# Substitutions in an antibody Fv against a DUF4926 domain-containing protein

The target was a DUF4926 domain-containing protein from Cyanophyceae.

Target sequence: MKTPQLLDTIAIVKPISIDRLSLMESEYEFNGTLPVGLVGTIVNIHEHNREIDYLVEFADSDGCEFAIAYLQASEFITLQYELTAA

Starting Fv, numbered sequentially along each chain: VH: QVQLVQSGAEVKKPGASVKVSCKASGYTFTTFVINWMRQAPGQGLEWMGWIIPLVGYTTYADKFQGRVTFTLDTSISTAYMELSRLRSDDTAVYYCARPWGDFTTQLGYWGQGTLVTVSS VL: DVVMTQSPLSLPVTLGQPASISCRSSQSLQEGKNVNFLHWYLQKPGQSPQLLIYLASNRASGVPDRFSGSGSGTDFTLKISRVEAEDVGVYYCMQNLETTYTFGQGTKLEIK

A model of the two together, with the target as the first chain:
Amino acid sequence: MKTPQLLDTIAIVKPISIDRLSLMESEYEFNGTLPVGLVGTIVNIHEHNREIDYLVEFADSDGCEFAIAYLQASEFITLQYELTAA
Amino acid sequence: QVQLVQSGAEVKKPGASVKVSCKASGYTFTTFVINWMRQAPGQGLEWMGWIIPLVGYTTYADKFQGRVTFTLDTSISTAYMELSRLRSDDTAVYYCARPWGDFTTQLGYWGQGTLVTVSS
Amino acid sequence: DVVMTQSPLSLPVTLGQPASISCRSSQSLQEGKNVNFLHWYLQKPGQSPQLLIYLASNRASGVPDRFSGSGSGTDFTLKISRVEAEDVGVYYCMQNLETTYTFGQGTKLEIK
Repeated sequence: MKTPQLLDTIAIVKPISIDRLSLMESEYEFNGTLPVGLVGTIVNIHEHNREIDYLVEFADSDGCEFAIAYLQASEFITLQYELTAA
Repeated sequence: QVQLVQSGAEVKKPGASVKVSCKASGYTFTTFVINWMRQAPGQGLEWMGWIIPLVGYTTYADKFQGRVTFTLDTSISTAYMELSRLRSDDTAVYYCARPWGDFTTQLGYWGQGTLVTVSS
Repeated sequence: DVVMTQSPLSLPVTLGQPASISCRSSQSLQEGKNVNFLHWYLQKPGQSPQLLIYLASNRASGVPDRFSGSGSGTDFTLKISRVEAEDVGVYYCMQNLETTYTFGQGTKLEIK
């Protein structure tokens, strides 16, 4: 299992509460939780007090970024691309 | 009109395998995780695991690890649960379920259930 | 795994009287300030489970006002203010805070 890196695509493997999100637009109403399987992108990596946090940006079903959150590595899986099919 | 329609009842002998299908309609199949549960007669609900349809990533409850496999056929919006090396205590109704809606995690849509009977 | 413990497991109730079901988890289900990943389901005889309460205290669409949920952290309660005949069935709490989900054992509500 590789260490998560900047610009990795990830999927969350546990629900993430709305309290952990920062919305991209102030007028955007979001009143829920992020479900297992929602895809995001690591846009920053931050070490604080010997913990590594991953800033992940999430997109809605149309591909528009709507929220960011700090996640621990245990809260997501990194997605790998198969280059042989492309 | 979100629907999860499961395959029909099955009767199996100990040692066999069963594969239950869950056909989704009324939404984009890859949008929501599919959970599998079972319920033995007169018993409570038991979570078996989930599969992320978009990427095929699975998680299984420890009890079923090594005996259960979740698979997909996205071309027909269908999830499958296969349980192998069946025992009589695997007799149960098996359910698939997905979250209620966008950005929710509570399981709001359930299949009708599939009775699997394991008897010698 | 998070262990979910319901009480009582059997709940005979007279029509029109209140009912209360407790659910306790082996670890906190709270994430963030006020979000608790605890849900209540009712399984009526012969039916699939149906969602009643989500995130501890929110009624699902179509659920009557006589149902209410409360609690946080490790202790949660489902209340029915006045039991009706259609409320018969088995009630389950379920947590989905972690990757693995778990249900309580169920509480069978019956009319005396």

Every structure and binding outcome here came from prediction, and none was measured.

## Design 1: heavy isoleucine 52 to proline, heavy threonine 105 to alanine

Per the model, proline at heavy 52 with alanine at heavy 105 probably lowered affinity sharply. In the parent, heavy Ile52 lay against target Val36 and Gly37, and heavy Thr105 against target Pro15 and Pro35. The variant could not be placed reliably. Proline may have distorted CDR-H2, but the two effects could not be separated.

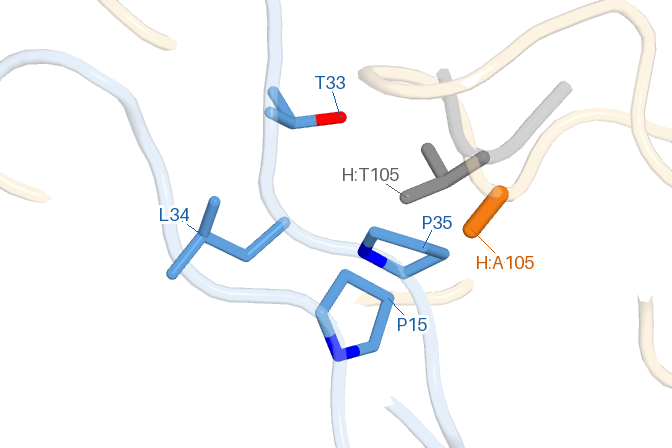
Heavy threonine 105 to alanine, overlaid on the parent's pose, with the old side chain gray, the new one orange, and target Pro15, Thr33, Leu34 and Pro35 blue. Here and below, any dashes link polar atoms that lie close in one sampled model; the text counts only contacts that most of the models share.

## Design 2: heavy isoleucine 52 to glutamate, heavy threonine 105 to phenylalanine

Given glutamate at heavy 52 and phenylalanine at heavy 105, the Fv was predicted to bind far less readily. Again no dependable binding mode emerged. A charge beside target Val36 or a large ring against the two target prolines could each have been costly.

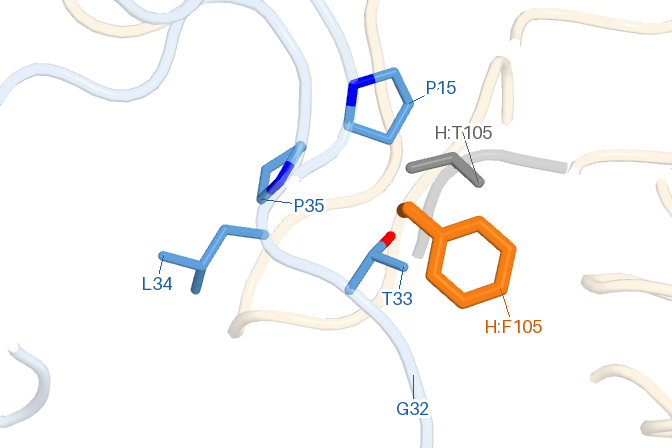
Heavy threonine 105 to phenylalanine, with target Pro15, Thr33 and Pro35.

## Design 3: heavy threonine 105 to leucine, light asparagine 96 to methionine

With leucine at heavy 105 and methionine at light 96, the modelled interface was plausibly less stable. Light Asn96 had only grazed target Pro15, which heavy Thr105 also touched. Two longer side chains may have crowded that proline, though the pose was too uncertain to tell.

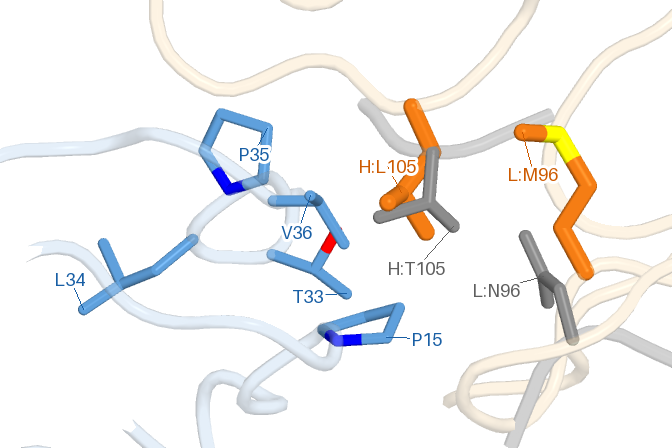
Heavy threonine 105 to leucine and light asparagine 96 to methionine, with target Pro15, Thr33 and Pro35.

## Design 4: heavy threonines 104 and 105 to serine

Serines at heavy 104 and 105 probably raised affinity greatly, according to the model, and this design became the parent. Heavy Thr104 had only brushed target Thr33 and Pro35, whereas Ser104 made a main-chain hydrogen bond to the Thr33 backbone. Heavy Ser105 stayed against both target prolines and added hydrogen bonds to Thr33 through its backbone and side chain.

Nearby, heavy Pro99 met target Pro35, heavy Phe103 met target Leu34, and light Asn96 settled onto target Pro15. My inference was that shedding one or both threonine methyl groups let CDR-H3 sit close enough to pair with the target loop.

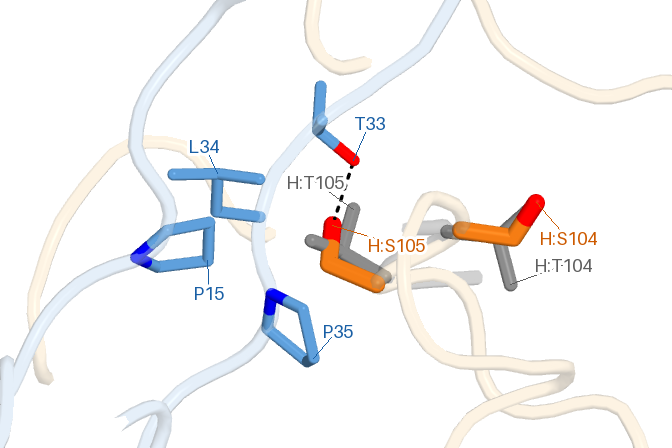
Heavy threonines 104 and 105 to serine, with target Pro15, Thr33, Leu34 and Pro35.

## Design 5: heavy tryptophan 50 to glutamate, heavy phenylalanine 103 to tryptophan

Carrying glutamate at heavy 50 and tryptophan at heavy 103, the Fv was expected to bind less readily. Heavy Trp103 preserved the phenylalanine's contacts with target Thr33, Leu34 and Phe66. Heavy Trp50, however, had covered target Val13 and Val36, and glutamate reached only Val36. The light chain also lost a hydrogen bond to target Val13 and some packing on Pro15. Replacing an aromatic cover over two valines with a charge seemed the likelier cause.

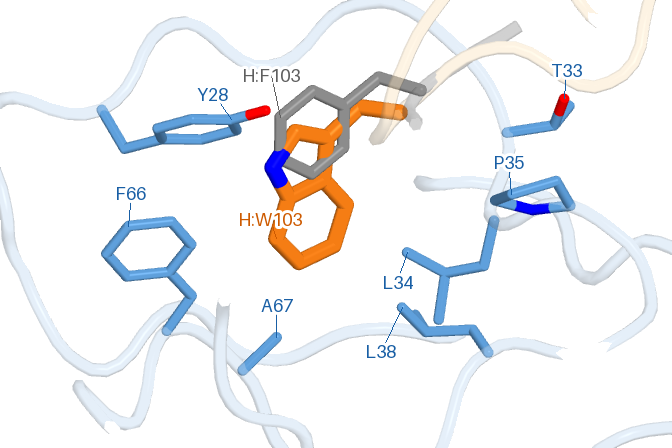
Heavy phenylalanine 103 to tryptophan, with target Thr33, Leu34 and Phe66.

## Design 6: heavy serines 104 and 105 to aspartate

Aspartates at heavy 104 and 105 left the computed interface plausibly less stable. Heavy Asp105 still touched the target prolines, but both positions lost their hydrogen bonds to target Thr33, and neighbouring contacts with target Leu34 and Pro15 fell away. Carboxylates are costly to strip of water, which may have prevented a close approach.

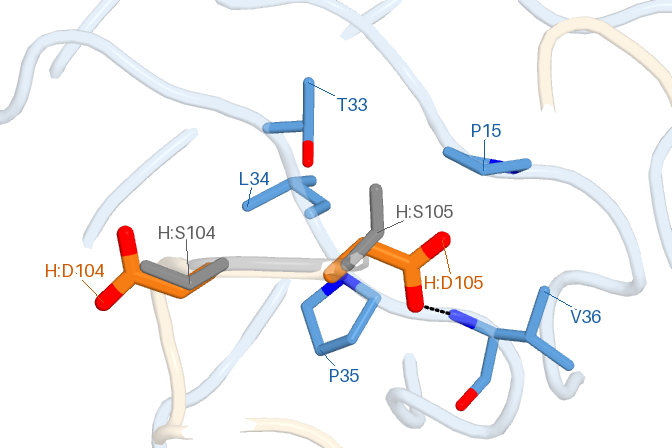
Heavy serines 104 and 105 to aspartate, with target Pro15, Thr33 and Pro35.

## Design 7: heavy aspartate 102 to glutamate, light valine 35 to isoleucine

Per the model, glutamate at heavy 102 with isoleucine at light 35 probably left affinity about the same. Heavy Glu102 skimmed the target much as aspartate had, now reaching Ser61. Light Ile35 kept the contact with target Ser17 and added Ile18. These conservative extensions appeared tolerated, but neither was carried forward.

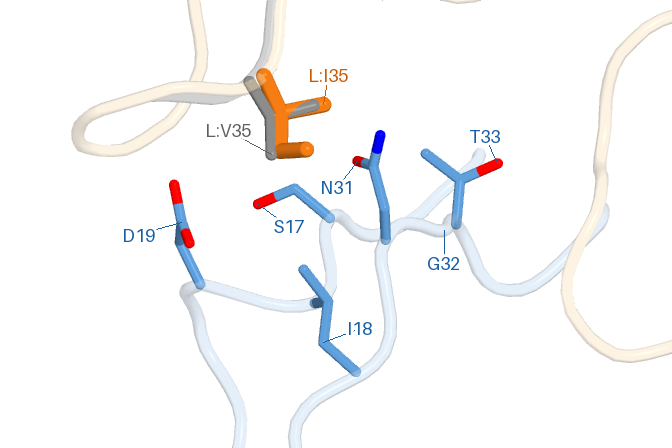
Light valine 35 to isoleucine, with target Ser17, Ile18 and Asp19.

## Design 8: heavy tryptophan 100 to glycine, light lysine 33 to proline

With glycine at heavy 100 and proline at light 33, the Fv was predicted to bind less readily. Light Pro33 rested against target Asp19, giving up the lysine's backbone hydrogen bond to it. Heavy 100 had no persistent target contact before or after, yet heavy Ser105 lost target Pro35 and light Tyr101 lost target Pro15. The tryptophan may have braced CDR-H3 in a way flexible glycine could not.

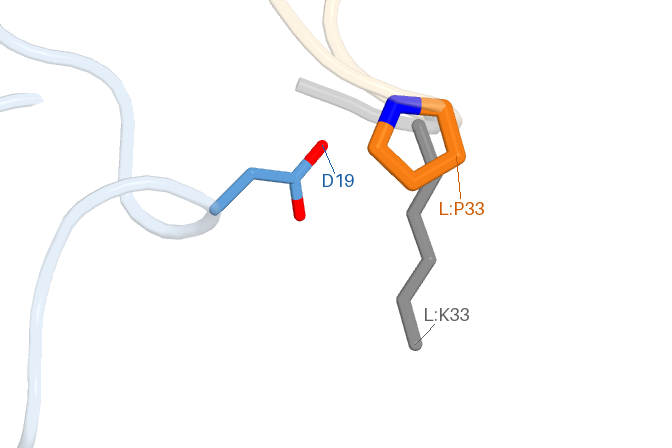
Light lysine 33 to proline, with target Asp19.

## Design 9: heavy proline 99 to tryptophan, light leucine 55 to threonine

After tryptophan entered heavy 99 and threonine light 55, the modelled interface was plausibly far less stable. Heavy Trp99 kept the proline's contact with target Pro35 and added Val36. Light Thr55 traded packing against target Gly32 and Thr33 for a hydrogen bond to the Asn31 backbone. Meanwhile heavy Phe103 and Ser104 both lost their main-chain pairing with target Thr33, suggesting that the bulky indole had displaced the loop.

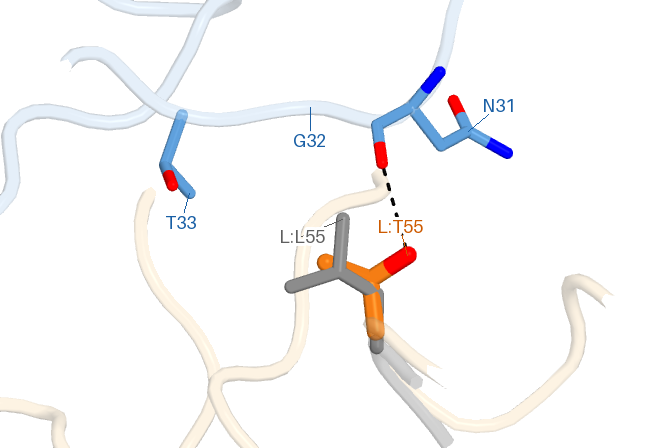
Light leucine 55 to threonine, with target Asn31, Gly32 and Thr33.

## Design 10: heavy serine 105 to arginine, light leucine 97 to phenylalanine

Arginine at heavy 105 with phenylalanine at light 97 probably cut affinity severely, by the model's account. Light Leu97 had lightly touched target Lys14 and Pro15, and the variant gave no trustworthy pose for comparison. I suspected that arginine could not fit where serine had nestled among target Pro15, Thr33 and Pro35.

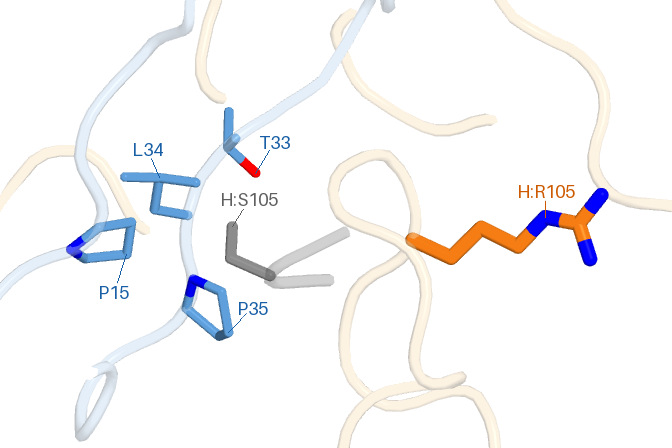
Heavy serine 105 to arginine, overlaid on the parent's pose, with target Pro15, Thr33 and Pro35.

## Design 11: heavy serine 105 to phenylalanine, light leucine 55 to glutamate

Bearing phenylalanine at heavy 105 and glutamate at light 55, the Fv was expected to bind far less readily. The ring touched both target prolines but lost the serine's hydrogen bonds to target Thr33. Light Glu55 gained a hydrogen bond to that threonine at the expense of the leucine's packing, and other light-chain contacts with target Pro15 and Arg20 disappeared. Bulk at heavy 105 again looked unfavorable, though the new charge may have contributed.

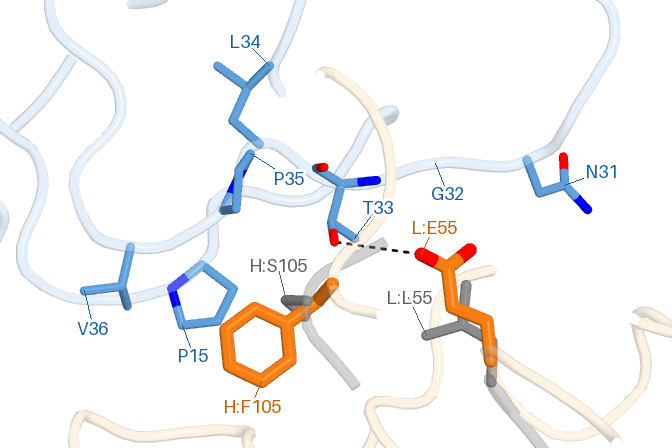
Heavy serine 105 to phenylalanine and light leucine 55 to glutamate, with target Pro15, Gly32, Thr33 and Pro35.

## Design 12: heavy phenylalanine 103 to tyrosine, heavy serine 105 to alanine

With tyrosine at heavy 103 and alanine at heavy 105, the computed interface was plausibly as stable as before, and the parent stayed. Heavy Tyr103 retained target Thr33 and Phe66, exchanged Leu34 for Phe30, and hydrogen-bonded to Asp60, while heavy Asp102 engaged target Ser61. Heavy Ala105 kept the serine's contacts except its side-chain hydrogen bond. Smallness thus seemed more important than the hydroxyl, unless the gains masked a loss. This also cast suspicion on the proline in design 1.

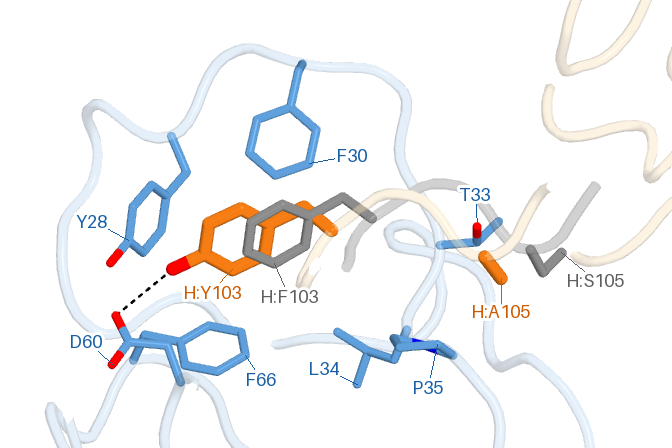
Heavy phenylalanine 103 to tyrosine and heavy serine 105 to alanine, with target Phe30, Thr33, Asp60 and Phe66.

## Design 13: heavy valine 33 to alanine, light lysine 33 to proline

Per the model, alanine at heavy 33 with proline at light 33 probably boosted affinity, and this design became the parent. Heavy Ala33 touched target Val36, as valine had. Light Pro33 again swapped a backbone hydrogen bond for packing against target Asp19. Light Asn34 now added packing and a side-chain hydrogen bond to that aspartate, and light Glu31 gained a backbone hydrogen bond to target Ser17. Proline may have stiffened CDR-H3's neighbour, CDR-L1, in a useful shape, which would implicate the glycine in design 8, although alanine could share the credit here.

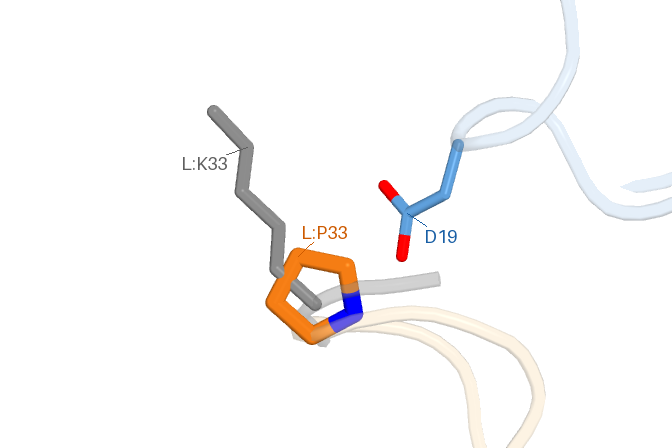
Light lysine 33 to proline, beside target Asp19.

## Design 14: heavy valine 55 to threonine, light leucine 55 to threonine

With threonine at position 55 of both chains, the Fv was predicted to bind much as before, and neither substitution was kept. Heavy Thr55 held the valine's contact with target Leu79 and added Ile77. Light Thr55 merely grazed target Thr33, where leucine had covered Asn31 through Thr33. That apparent tolerance pointed to the tryptophan as the main problem in design 9.

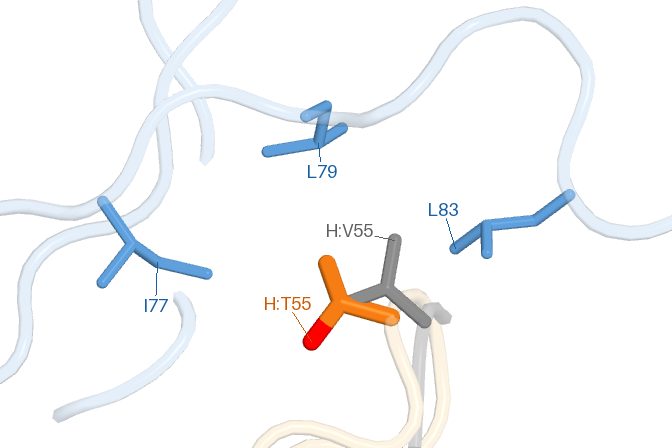
Heavy valine 55 to threonine, with target Ile77, Leu79 and Leu83.

## Design 15: heavy glutamine 106 to glutamate, light proline 33 to lysine

Glutamate at heavy 106 with lysine restored at light 33 made the modelled interface plausibly less stable. Light Lys33 recovered its backbone hydrogen bond to target Asp19, but the hydrogen bonds gained in design 13 vanished, consistent with proline organizing that loop. Heavy Glu106 lost the glutamine's faint contact with target Thr33, and heavy Ser105 slipped off target Pro35, so either substitution could have mattered.

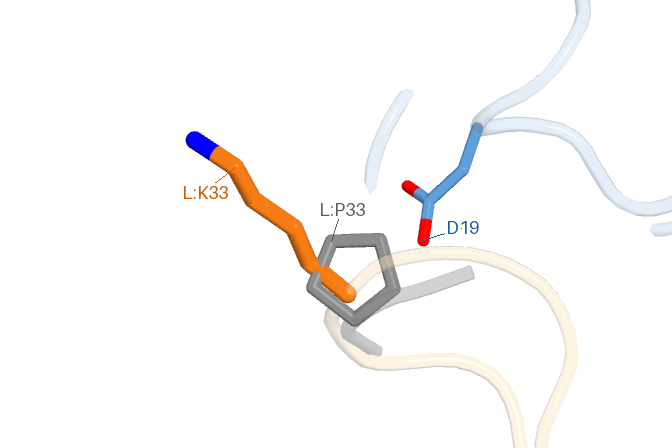
Light proline 33 to lysine, with target Asp19.

## What this target wanted from a binder

Design 13 was the best overall, combining heavy Ala33, Ser104 and Ser105 with light Pro33. It was predicted to bind far better than the starting Fv, with moderate confidence in its interface.

Final sequence: VH: QVQLVQSGAEVKKPGASVKVSCKASGYTFTTFAINWMRQAPGQGLEWMGWIIPLVGYTTYADKFQGRVTFTLDTSISTAYMELSRLRSDDTAVYYCARPWGDFSSQLGYWGQGTLVTVSS VL: DVVMTQSPLSLPVTLGQPASISCRSSQSLQEGPNVNFLHWYLQKPGQSPQLLIYLASNRASGVPDRFSGSGSGTDFTLKISRVEAEDVGVYYCMQNLETTYTFGQGTKLEIK

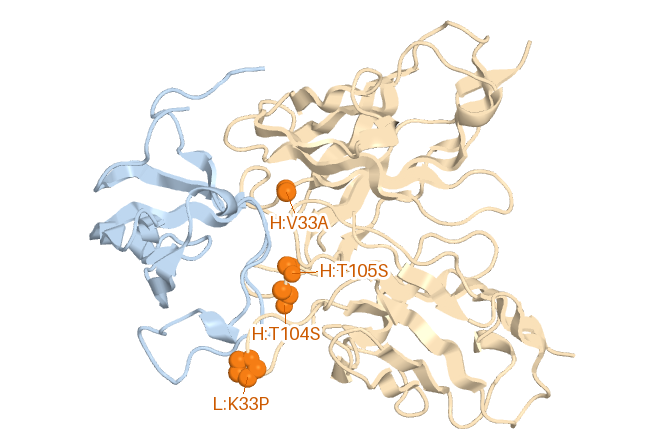
The final complex, with the target pale blue, the binder pale orange, and side chains that differ from the start as orange spheres.

The predictions favored a close-fitting CDR-H3, with the backbones of heavy 103 and 104 paired to target Thr33. That went with an aromatic ring at heavy 103 against target Phe66 and small, uncharged residues at heavy 104 and 105, the latter against target Pro15 and Pro35. Serines did well, and alanine appeared acceptable at 105 alongside heavy Tyr103 and Ser104.

The favored designs also kept hydrophobic cover from heavy Trp50, Ile52 and Tyr57 over target Val13, Val36 and Ile77. The light chain served the polar side: Glu31 formed salt bridges with target Lys14 and Arg20, while light Pro33 and Asn34 met target Asp19.

The predictions disfavored designs with bulk or charge at heavy 105, acidic residues at heavy 50, 52 or 104, proline at heavy 52, or replacement of heavy Pro99 or Trp100. Because substitutions always came in pairs, these assignments to single positions remained inferences.